# Substitutions in a nanobody against a Hymenolepididae PK_C domain-containing protein

Target, a PK_C domain-containing protein from Hymenolepididae: SVVSVVTAGPCCPVIAITRHPQVARHLRAYRGLFPFVYTGEKLESWSEDMDMRINAAVTAARRAGIVHPQNNVIIVTGSIAGSGNTNTMQVFQVS

Starting nanobody, numbered sequentially along the chain: EVQLVESGGGVVQPGGSLRLSCVASRIDSRIVLVAWYRQTPGNQRDWLATIGLFGGTKYADSVKGRFTVSRDNAKNTVYLQMNSLRPEDTALYYCRDEIFDYWGQGTLVTVSS

In silico complex, binder last:
Amino acid sequence: SVVSVVTAGPCCPVIAITRHPQVARHLRAYRGLFPFVYTGEKLESWSEDMDMRINAAVTAARRAGIVHPQNNVIIVTGSIAGSGNTNTMQVFQVS
Amino acid sequence: EVQLVESGGGVVQPGGSLRLSCVASRIDSRIVLVAWYRQTPGNQRDWLATIGLFGGTKYADSVKGRFTVSRDNAKNTVYLQMNSLRPEDTALYYCRDEIFDYWGQGTLVTVSS
Repeated sequence: SVVSVVTAGPCCPVIAITRHPQVARHLRAYRGLFPFVYTGEKLESWSEDMDMRINAAVTAARRAGIVHPQNNVIIVTGSIAGSGNTNTMQVFQVS
Repeated sequence: EVQLVESGGGVVQPGGSLRLSCVASRIDSRIVLVAWYRQTPGNQRDWLATIGLFGGTKYADSVKGRFTVSRDNAKNTVYLQMNSLRPEDTALYYCRDEIFDYWGQGTLVTVSS
């Protein structure tokens, strides 16, 4: 579950990527968390799949005014094809 | 104040190789989505290749098989390896942050016998 890795700190936006609208709806209850529902097809290459999801989510966040250049951003995602609770968390400053 | 700096351009003979670099001004930041473009005088910038944070790549048909984009996240640097260069590859080469639409200043590549 993506929820298990969410931080409560307001120091930087947290973008939580999910394929499930119900999960996104639940995640909206957390302050500072910005859920993003990714509807693209799963790609066979893990790196290409992760990049597509991250690129879509960060682009949407930029357009919504949530992310600006030089922000620190936490990205949280779970694997659909994996163990069901596999999460990836990356902390980076966008340029 | 994000800046992208291209380097590695120069003069090379047909069939030669060059490696271009694109470095973000801040080493502690990550460029999520980076693309390479090139421009000849009087023309619009042409997209060449794109690389994401986890190494996913895409290439324009015109350079597929000859150019390779890669990245070293520890150095916050993206590379464009250009092989089998042709006179038609002569251009000003730019890297671009595709998320925030920032361009570098460009590096000139001249392929001439």

All structures and binding effects here come from computation, not measurement.

## Mutant 1: Gly52Phe

The Gly52Phe variant is predicted to bind less avidly than the starting design. It adds an aromatic ring to CDR2, but neither version docks convincingly, so contacts cannot explain the decline.

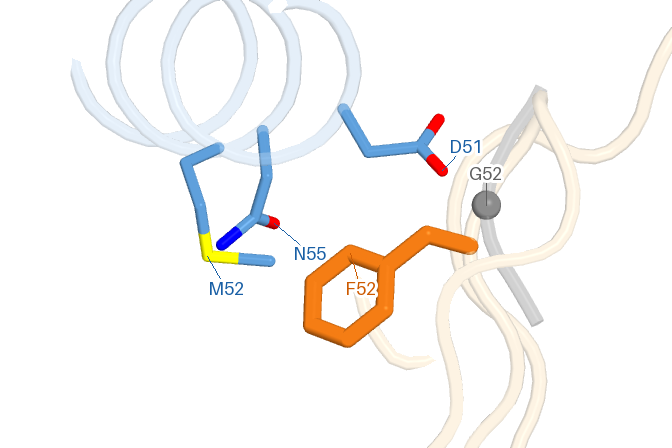
Gly52Phe, with the old residue in gray, the new in orange, and target Asp51, Met52 and Asn55 in blue. Each close-up shows one of several predicted models, with close polar atoms joined by dashes; the text counts only contacts that most of the models share.

## Mutant 2: Phe100Leu

Phe100Leu undermines the predicted interaction. A smaller aliphatic side chain replaces a CDR3 ring, again with no reliable complex to interpret. The starting design stays.

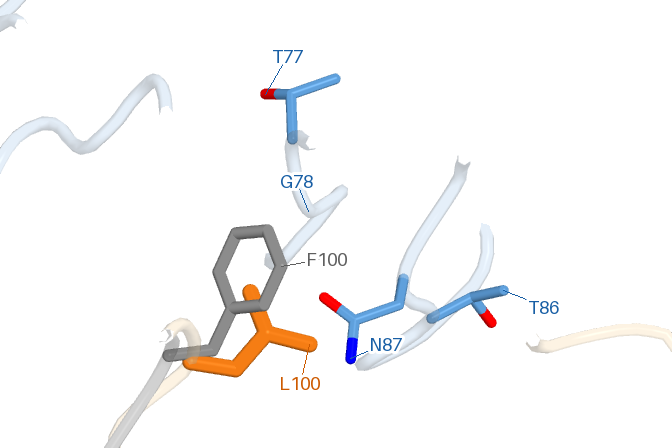
Phe100Leu near target Thr77, Gly78, Thr86 and Asn87, with the old binder laid onto the new pose.

## Mutant 3: Asp28Thr/Ser29Gly/Arg30Asn/Val34Met

With these four CDR1 substitutions applied, predicted binding is enhanced, and a credible complex emerges. The binder's Thr28 hydrogen-bonds to target Asn72, Gly29 makes a backbone hydrogen bond to target Ser95, and Asn30 pairs backbone to backbone with that serine. Binder Met34 has no lasting contact.

Shedding two charges and gaining a flexible glycine may let the loop lie along the target's C-terminal end, although no single substitution can be credited. All four carry forward in the best design so far.

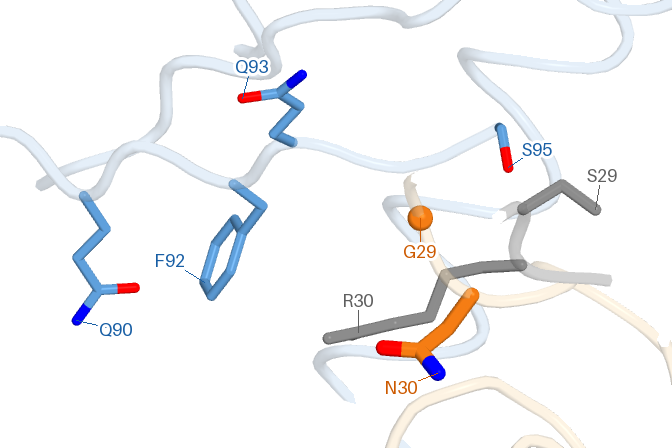
Arg30Asn and Ser29Gly with target Gln90, Phe92, Gln93 and Ser95.

## Mutant 4: Ile99Leu

Our model estimates that Ile99Leu diminishes binding. Ile99, in CDR3, makes a backbone hydrogen bond to Arg62 on a target helix. Leucine could offer the same bond, yet the mutant's placement becomes uncertain. Isoleucine's branch close to the backbone may help shape the loop.

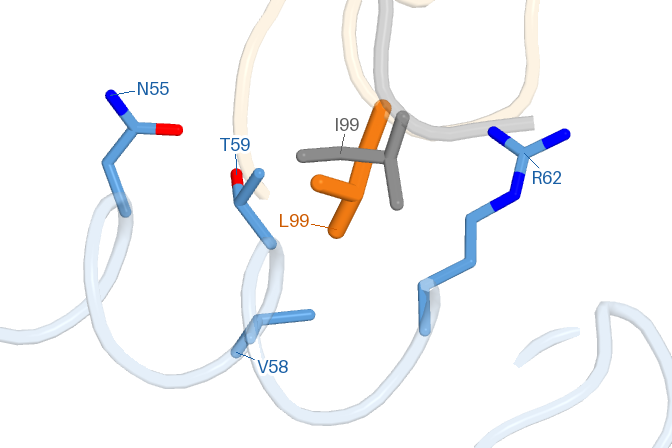
Ile99Leu with target Asn55, Val58, Thr59 and Arg62.

## Mutant 5: Phe100Asn

Phe100Asn is classed as strongly affinity-reducing in the prediction. The binder's Phe100 rests against target Arg62, Val67, His68, Pro69 and Ser95, whereas the mutant has no dependable binding mode. Small, polar asparagine probably cannot cover this partly nonpolar patch.

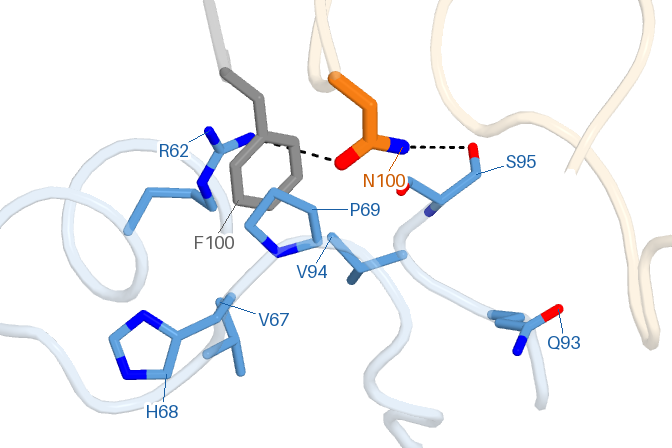
Phe100Asn with target Arg62, Val67, His68, Pro69 and Ser95.

## Mutant 6: Val32Asn/Leu53Arg/Gly56His

This variant is expected to bind less avidly than the best design so far. Beforehand, Val32 in CDR1 touches target Val94, while Leu53 and Gly56 in CDR2 make backbone hydrogen bonds to target Asp51. Afterwards, the complex is poorly defined. Losing two hydrophobic side chains or crowding the glycine site could be responsible.

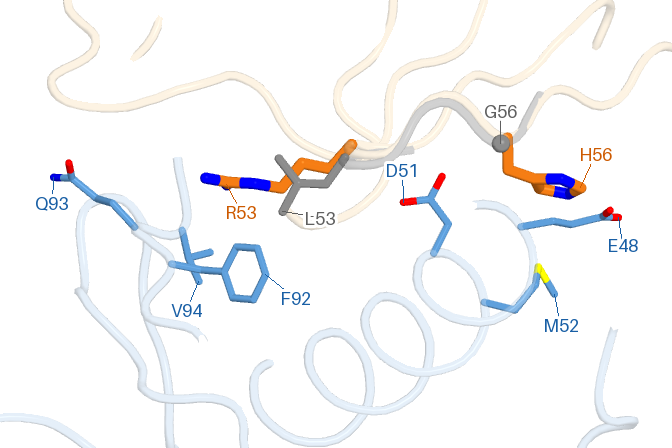
Gly56His and Leu53Arg with target Glu48, Asp51, Phe92 and Val94.

## Mutant 7: Thr28Ile/Phe54Tyr/Phe100Tyr

Due to these substitutions, the modelled interaction is weakened, and no clear docking remains. Isoleucine lacks the hydroxyl with which binder Thr28 can bond to target Asn72. The tyrosines add hydroxyls to two packed binder rings, Phe100 and CDR2's Phe54, the latter lying against target Trp46, Ser47, Met50, Asp51, Ile54 and Phe92. Burying those hydroxyls may be costly, but the effects cannot be separated.

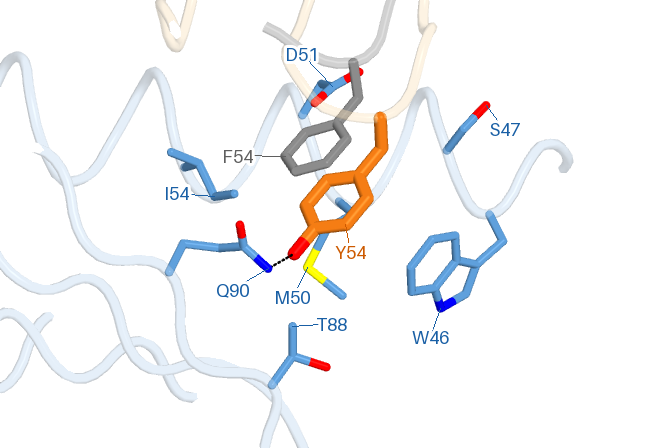
Phe54Tyr with target Trp46, Ser47, Met50, Asp51 and Ile54.

## Mutant 8: Phe54Leu

With Phe54Leu applied, predicted binding is greatly enhanced. Leucine gives up target Ile54 but still meets Trp46, Ser47, Met50, Asp51 and Phe92, and keeps the backbone hydrogen bond to Asp51. Elsewhere, binder Gly29 gains a backbone hydrogen bond to target Asn72, and binder Leu53 reaches target Val94.

Because the substitution comes alone, it earns the credit. A smaller hydrophobic side chain plausibly fits better between helix and strand, letting nearby loops settle. This becomes the best design so far.

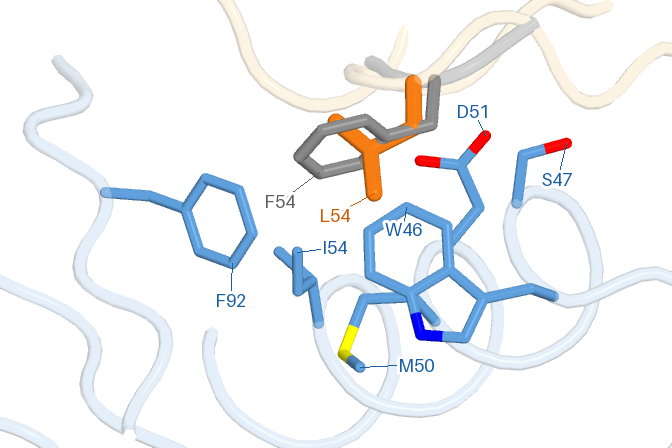
Phe54Leu with target Trp46, Met50, Asp51, Ile54 and Phe92.

## Mutant 9: Gly29Leu/Gly52Arg/Leu54Lys

Our model estimates that this trio sharply diminishes binding, leaving no trustworthy complex. In the parent, Gly29 makes backbone hydrogen bonds to target Asn72 and Ser95, and Gly52 only grazes target Asp51. Both glycines acquire bulk, while lysine brings a charge to Leu54's largely hydrophobic site. Any of these could hurt.

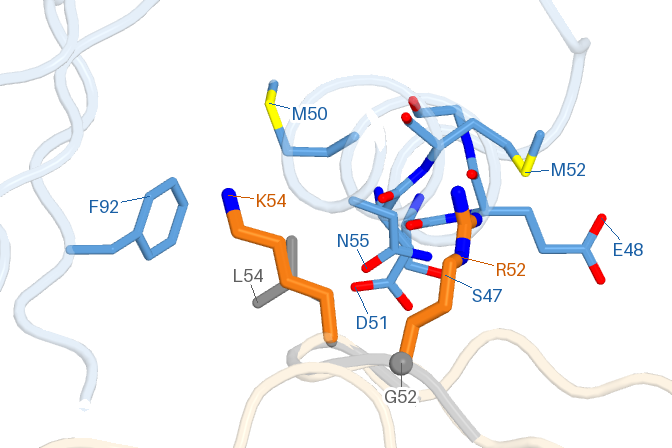
Leu54Lys and Gly52Arg, laid onto the earlier design's pose, with target Met50, Asp51, Asn55 and Phe92.

## Mutant 10: Leu53Trp

The prediction classes Leu53Trp as strongly affinity-reducing. Tryptophan retains the backbone hydrogen bond to target Asp51 and the contact with Phe92, but loses Val94.

The effects spread: binder Val32 also leaves target Val94, and binder Thr28 and Gly29 release target Asn72. New hydrogen bonds from Thr28 to target Gln70 and Gln93, and a contact between binder Val2 and target Ser95, apparently fail to compensate. The large ring seems to push CDR1 out of position.

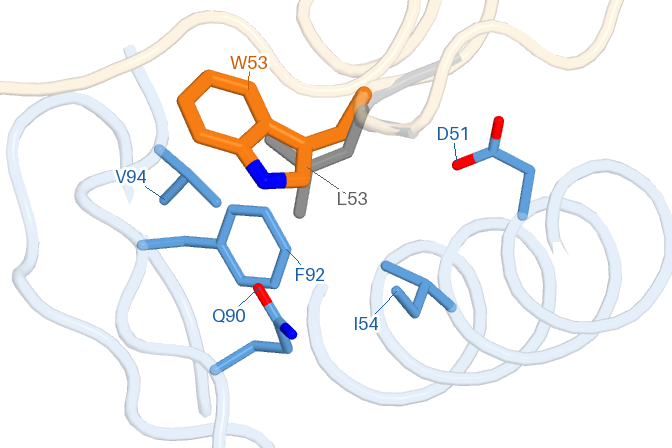
Leu53Trp with target Asp51, Ile54, Gln90, Phe92 and Val94.

## Mutant 11: Leu33Phe/Phe100Trp/Tyr102Trp

This variant is predicted to bind less avidly than the best design so far. Position 33 in CDR1 still touches target Asn55, and Trp100 keeps target Arg62, Val67, His68 and Pro69. Trp102 in CDR3 keeps target Pro69 and adds Gln70. These contacts do not explain the loss.

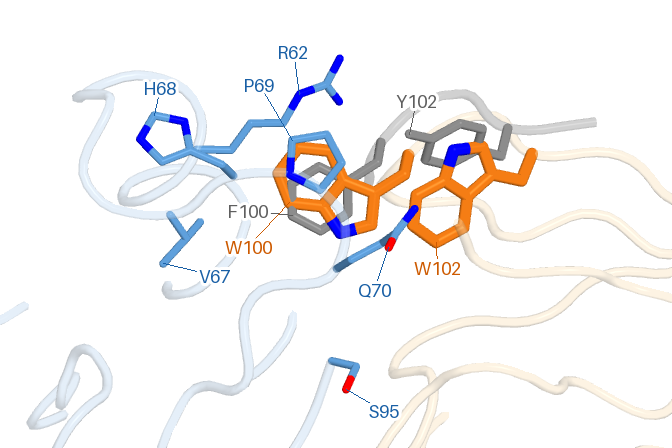
Phe100Trp and Tyr102Trp with target Arg62, Val67, His68, Pro69 and Gln70.

## Mutant 12: Ile99Leu

Due to Ile99Leu, now made in the Leu54 background, the computed interaction is severely undermined. Leucine keeps the backbone hydrogen bond to target Arg62 and adds contact with Val58, but binder Phe100 loses target Val67. As in mutant 4, isoleucine may be shaping CDR3, here helping to seat the neighboring ring.

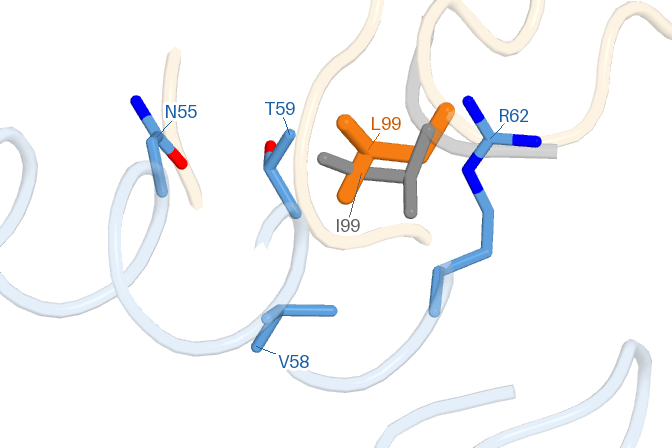
Ile99Leu beside target Asn55, Val58, Thr59 and Arg62.

## Mutant 13: Val32Ile/Lys58Arg/Phe100Leu

With these substitutions applied, binding is expected to be much reduced, and the docking turns unreliable. Previously, binder Val32 meets target Asn55 and Val94, Phe100 covers the patch around target Pro69, and Lys58 in CDR2 has no stable partner. Losing the ring is a reasonable suspect, given mutants 2 and 5, but is not isolated here.

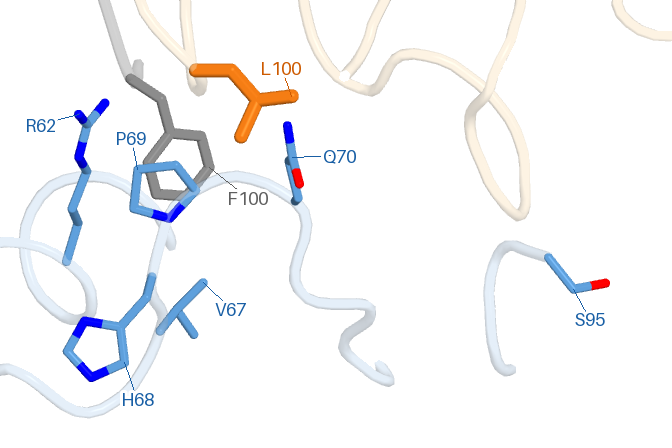
Phe100Leu with target Arg62, Val67, His68 and Pro69.

## Mutant 14: Gly29Arg/Leu33Val/Leu54Ala/Phe100Leu

Our model estimates that this set greatly diminishes binding, and it cannot place the mutant with confidence. Three binder side chains shrink: Leu33 by target Asn55, Leu54 by target Trp46 and Met50, and Phe100 by target Pro69. Lost packing may combine with crowding from arginine where binder Gly29 makes its hydrogen bonds.

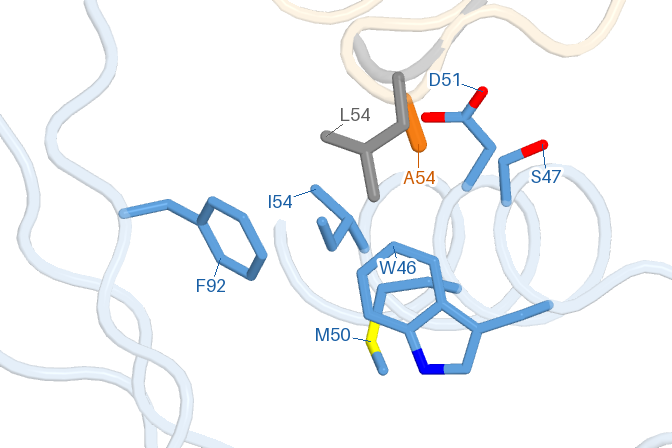
Leu54Ala, laid onto the earlier design's pose, with target Trp46, Met50, Asp51 and Phe92.

## Mutant 15: Thr28Ile/Gly29Met/Leu53Ala/Gly55Tyr

This mutant's predicted class is strongly affinity-reducing, with no settled binding mode. It alters both CDR1 residues that bond to target Asn72, trims the leucine lying against target Phe92 and Val94, and enlarges CDR2's Gly55, which makes a backbone hydrogen bond to target Asp51. Both packing and loop shape may suffer.

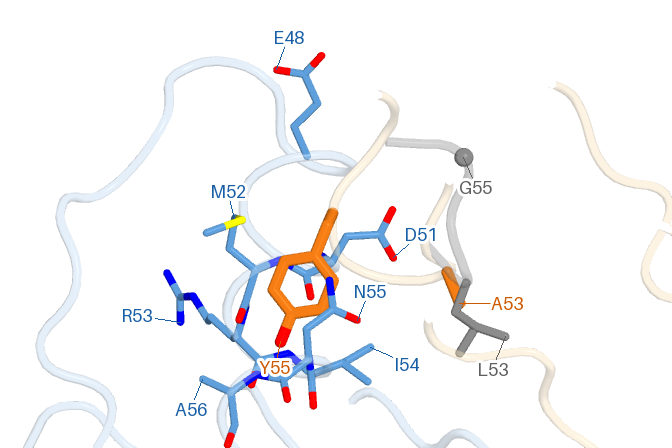
Gly55Tyr and Leu53Ala, laid onto the earlier design's pose, with target Glu48, Asp51, Met52 and Asn55.

## Mutant 16: Gly52Phe/Gly56Ser/Phe100Trp

This variant is predicted to bind more avidly than the best design so far, mutant 8, and is kept. Where glycine merely brushes target Asp51, Phe52 lies against target Asp51, Met52 and Asn55. Ser56 keeps the backbone hydrogen bond to Asp51, adds a side-chain one, and nestles against it and target Glu48. Trp100 retains phenylalanine's partners.

Binder Asn30 also gains a backbone pairing with target Gln93, and Ile99 reaches target Val58, while binder Leu33 and Tyr102 lose target Asn55 and Pro69, respectively.

The new contacts suggest a benefit from CDR2, but credit belongs to the group. Gly52Phe fares worse alone in the starting design, as does the combination containing Phe100Trp in mutant 11, so context probably matters.

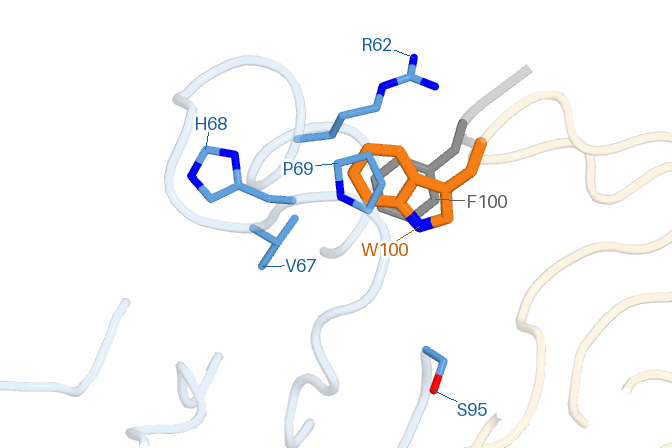
Phe100Trp with target Arg62, Val67, His68, Pro69 and Ser95.

## What this target wants from a binder

Mutant 16 is the best design overall, predicted to bind far better than the start, with moderate confidence in its interface.

Final sequence: EVQLVESGGGVVQPGGSLRLSCVASRITGNIVLMAWYRQTPGNQRDWLATIFLLGSTKYADSVKGRFTVSRDNAKNTVYLQMNSLRPEDTALYYCRDEIWDYWGQGTLVTVSS

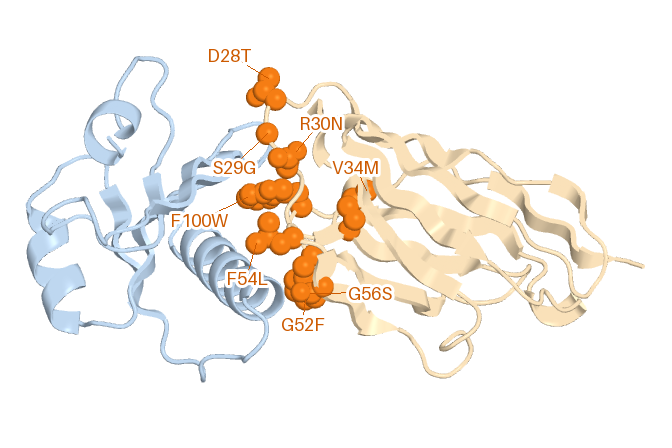
The final complex, with the target in pale blue, the binder in pale orange, and side chains that differ from the start as orange spheres.

The predictions favor a CDR2 whose residues 53 to 56 surround target Asp51 with backbone hydrogen bonds. Medium-sized hydrophobic leucines suit binder position 53, facing target Phe92 and Val94, and position 54, facing target Trp46 and Met50. Binder Phe52, Gly55 and Ser56 complete this loop in the best combination.

In CDR1, they favor Thr28, Gly29 and Asn30 bonding to target Asn72, Gln93 and Ser95, largely through backbone hydrogen bonds, with Val32 against target Val94. In CDR3, they favor isoleucine at 99 and phenylalanine or tryptophan at 100, covering target Arg62 and Val67 to Pro69.

They disfavor tryptophan at binder position 53, leucine at 99, and leucine or asparagine at 100. Charges or alanine at 53 and 54, and bulky replacements for Gly29 or Gly55, also look unfavorable, though that evidence comes only from combined substitutions.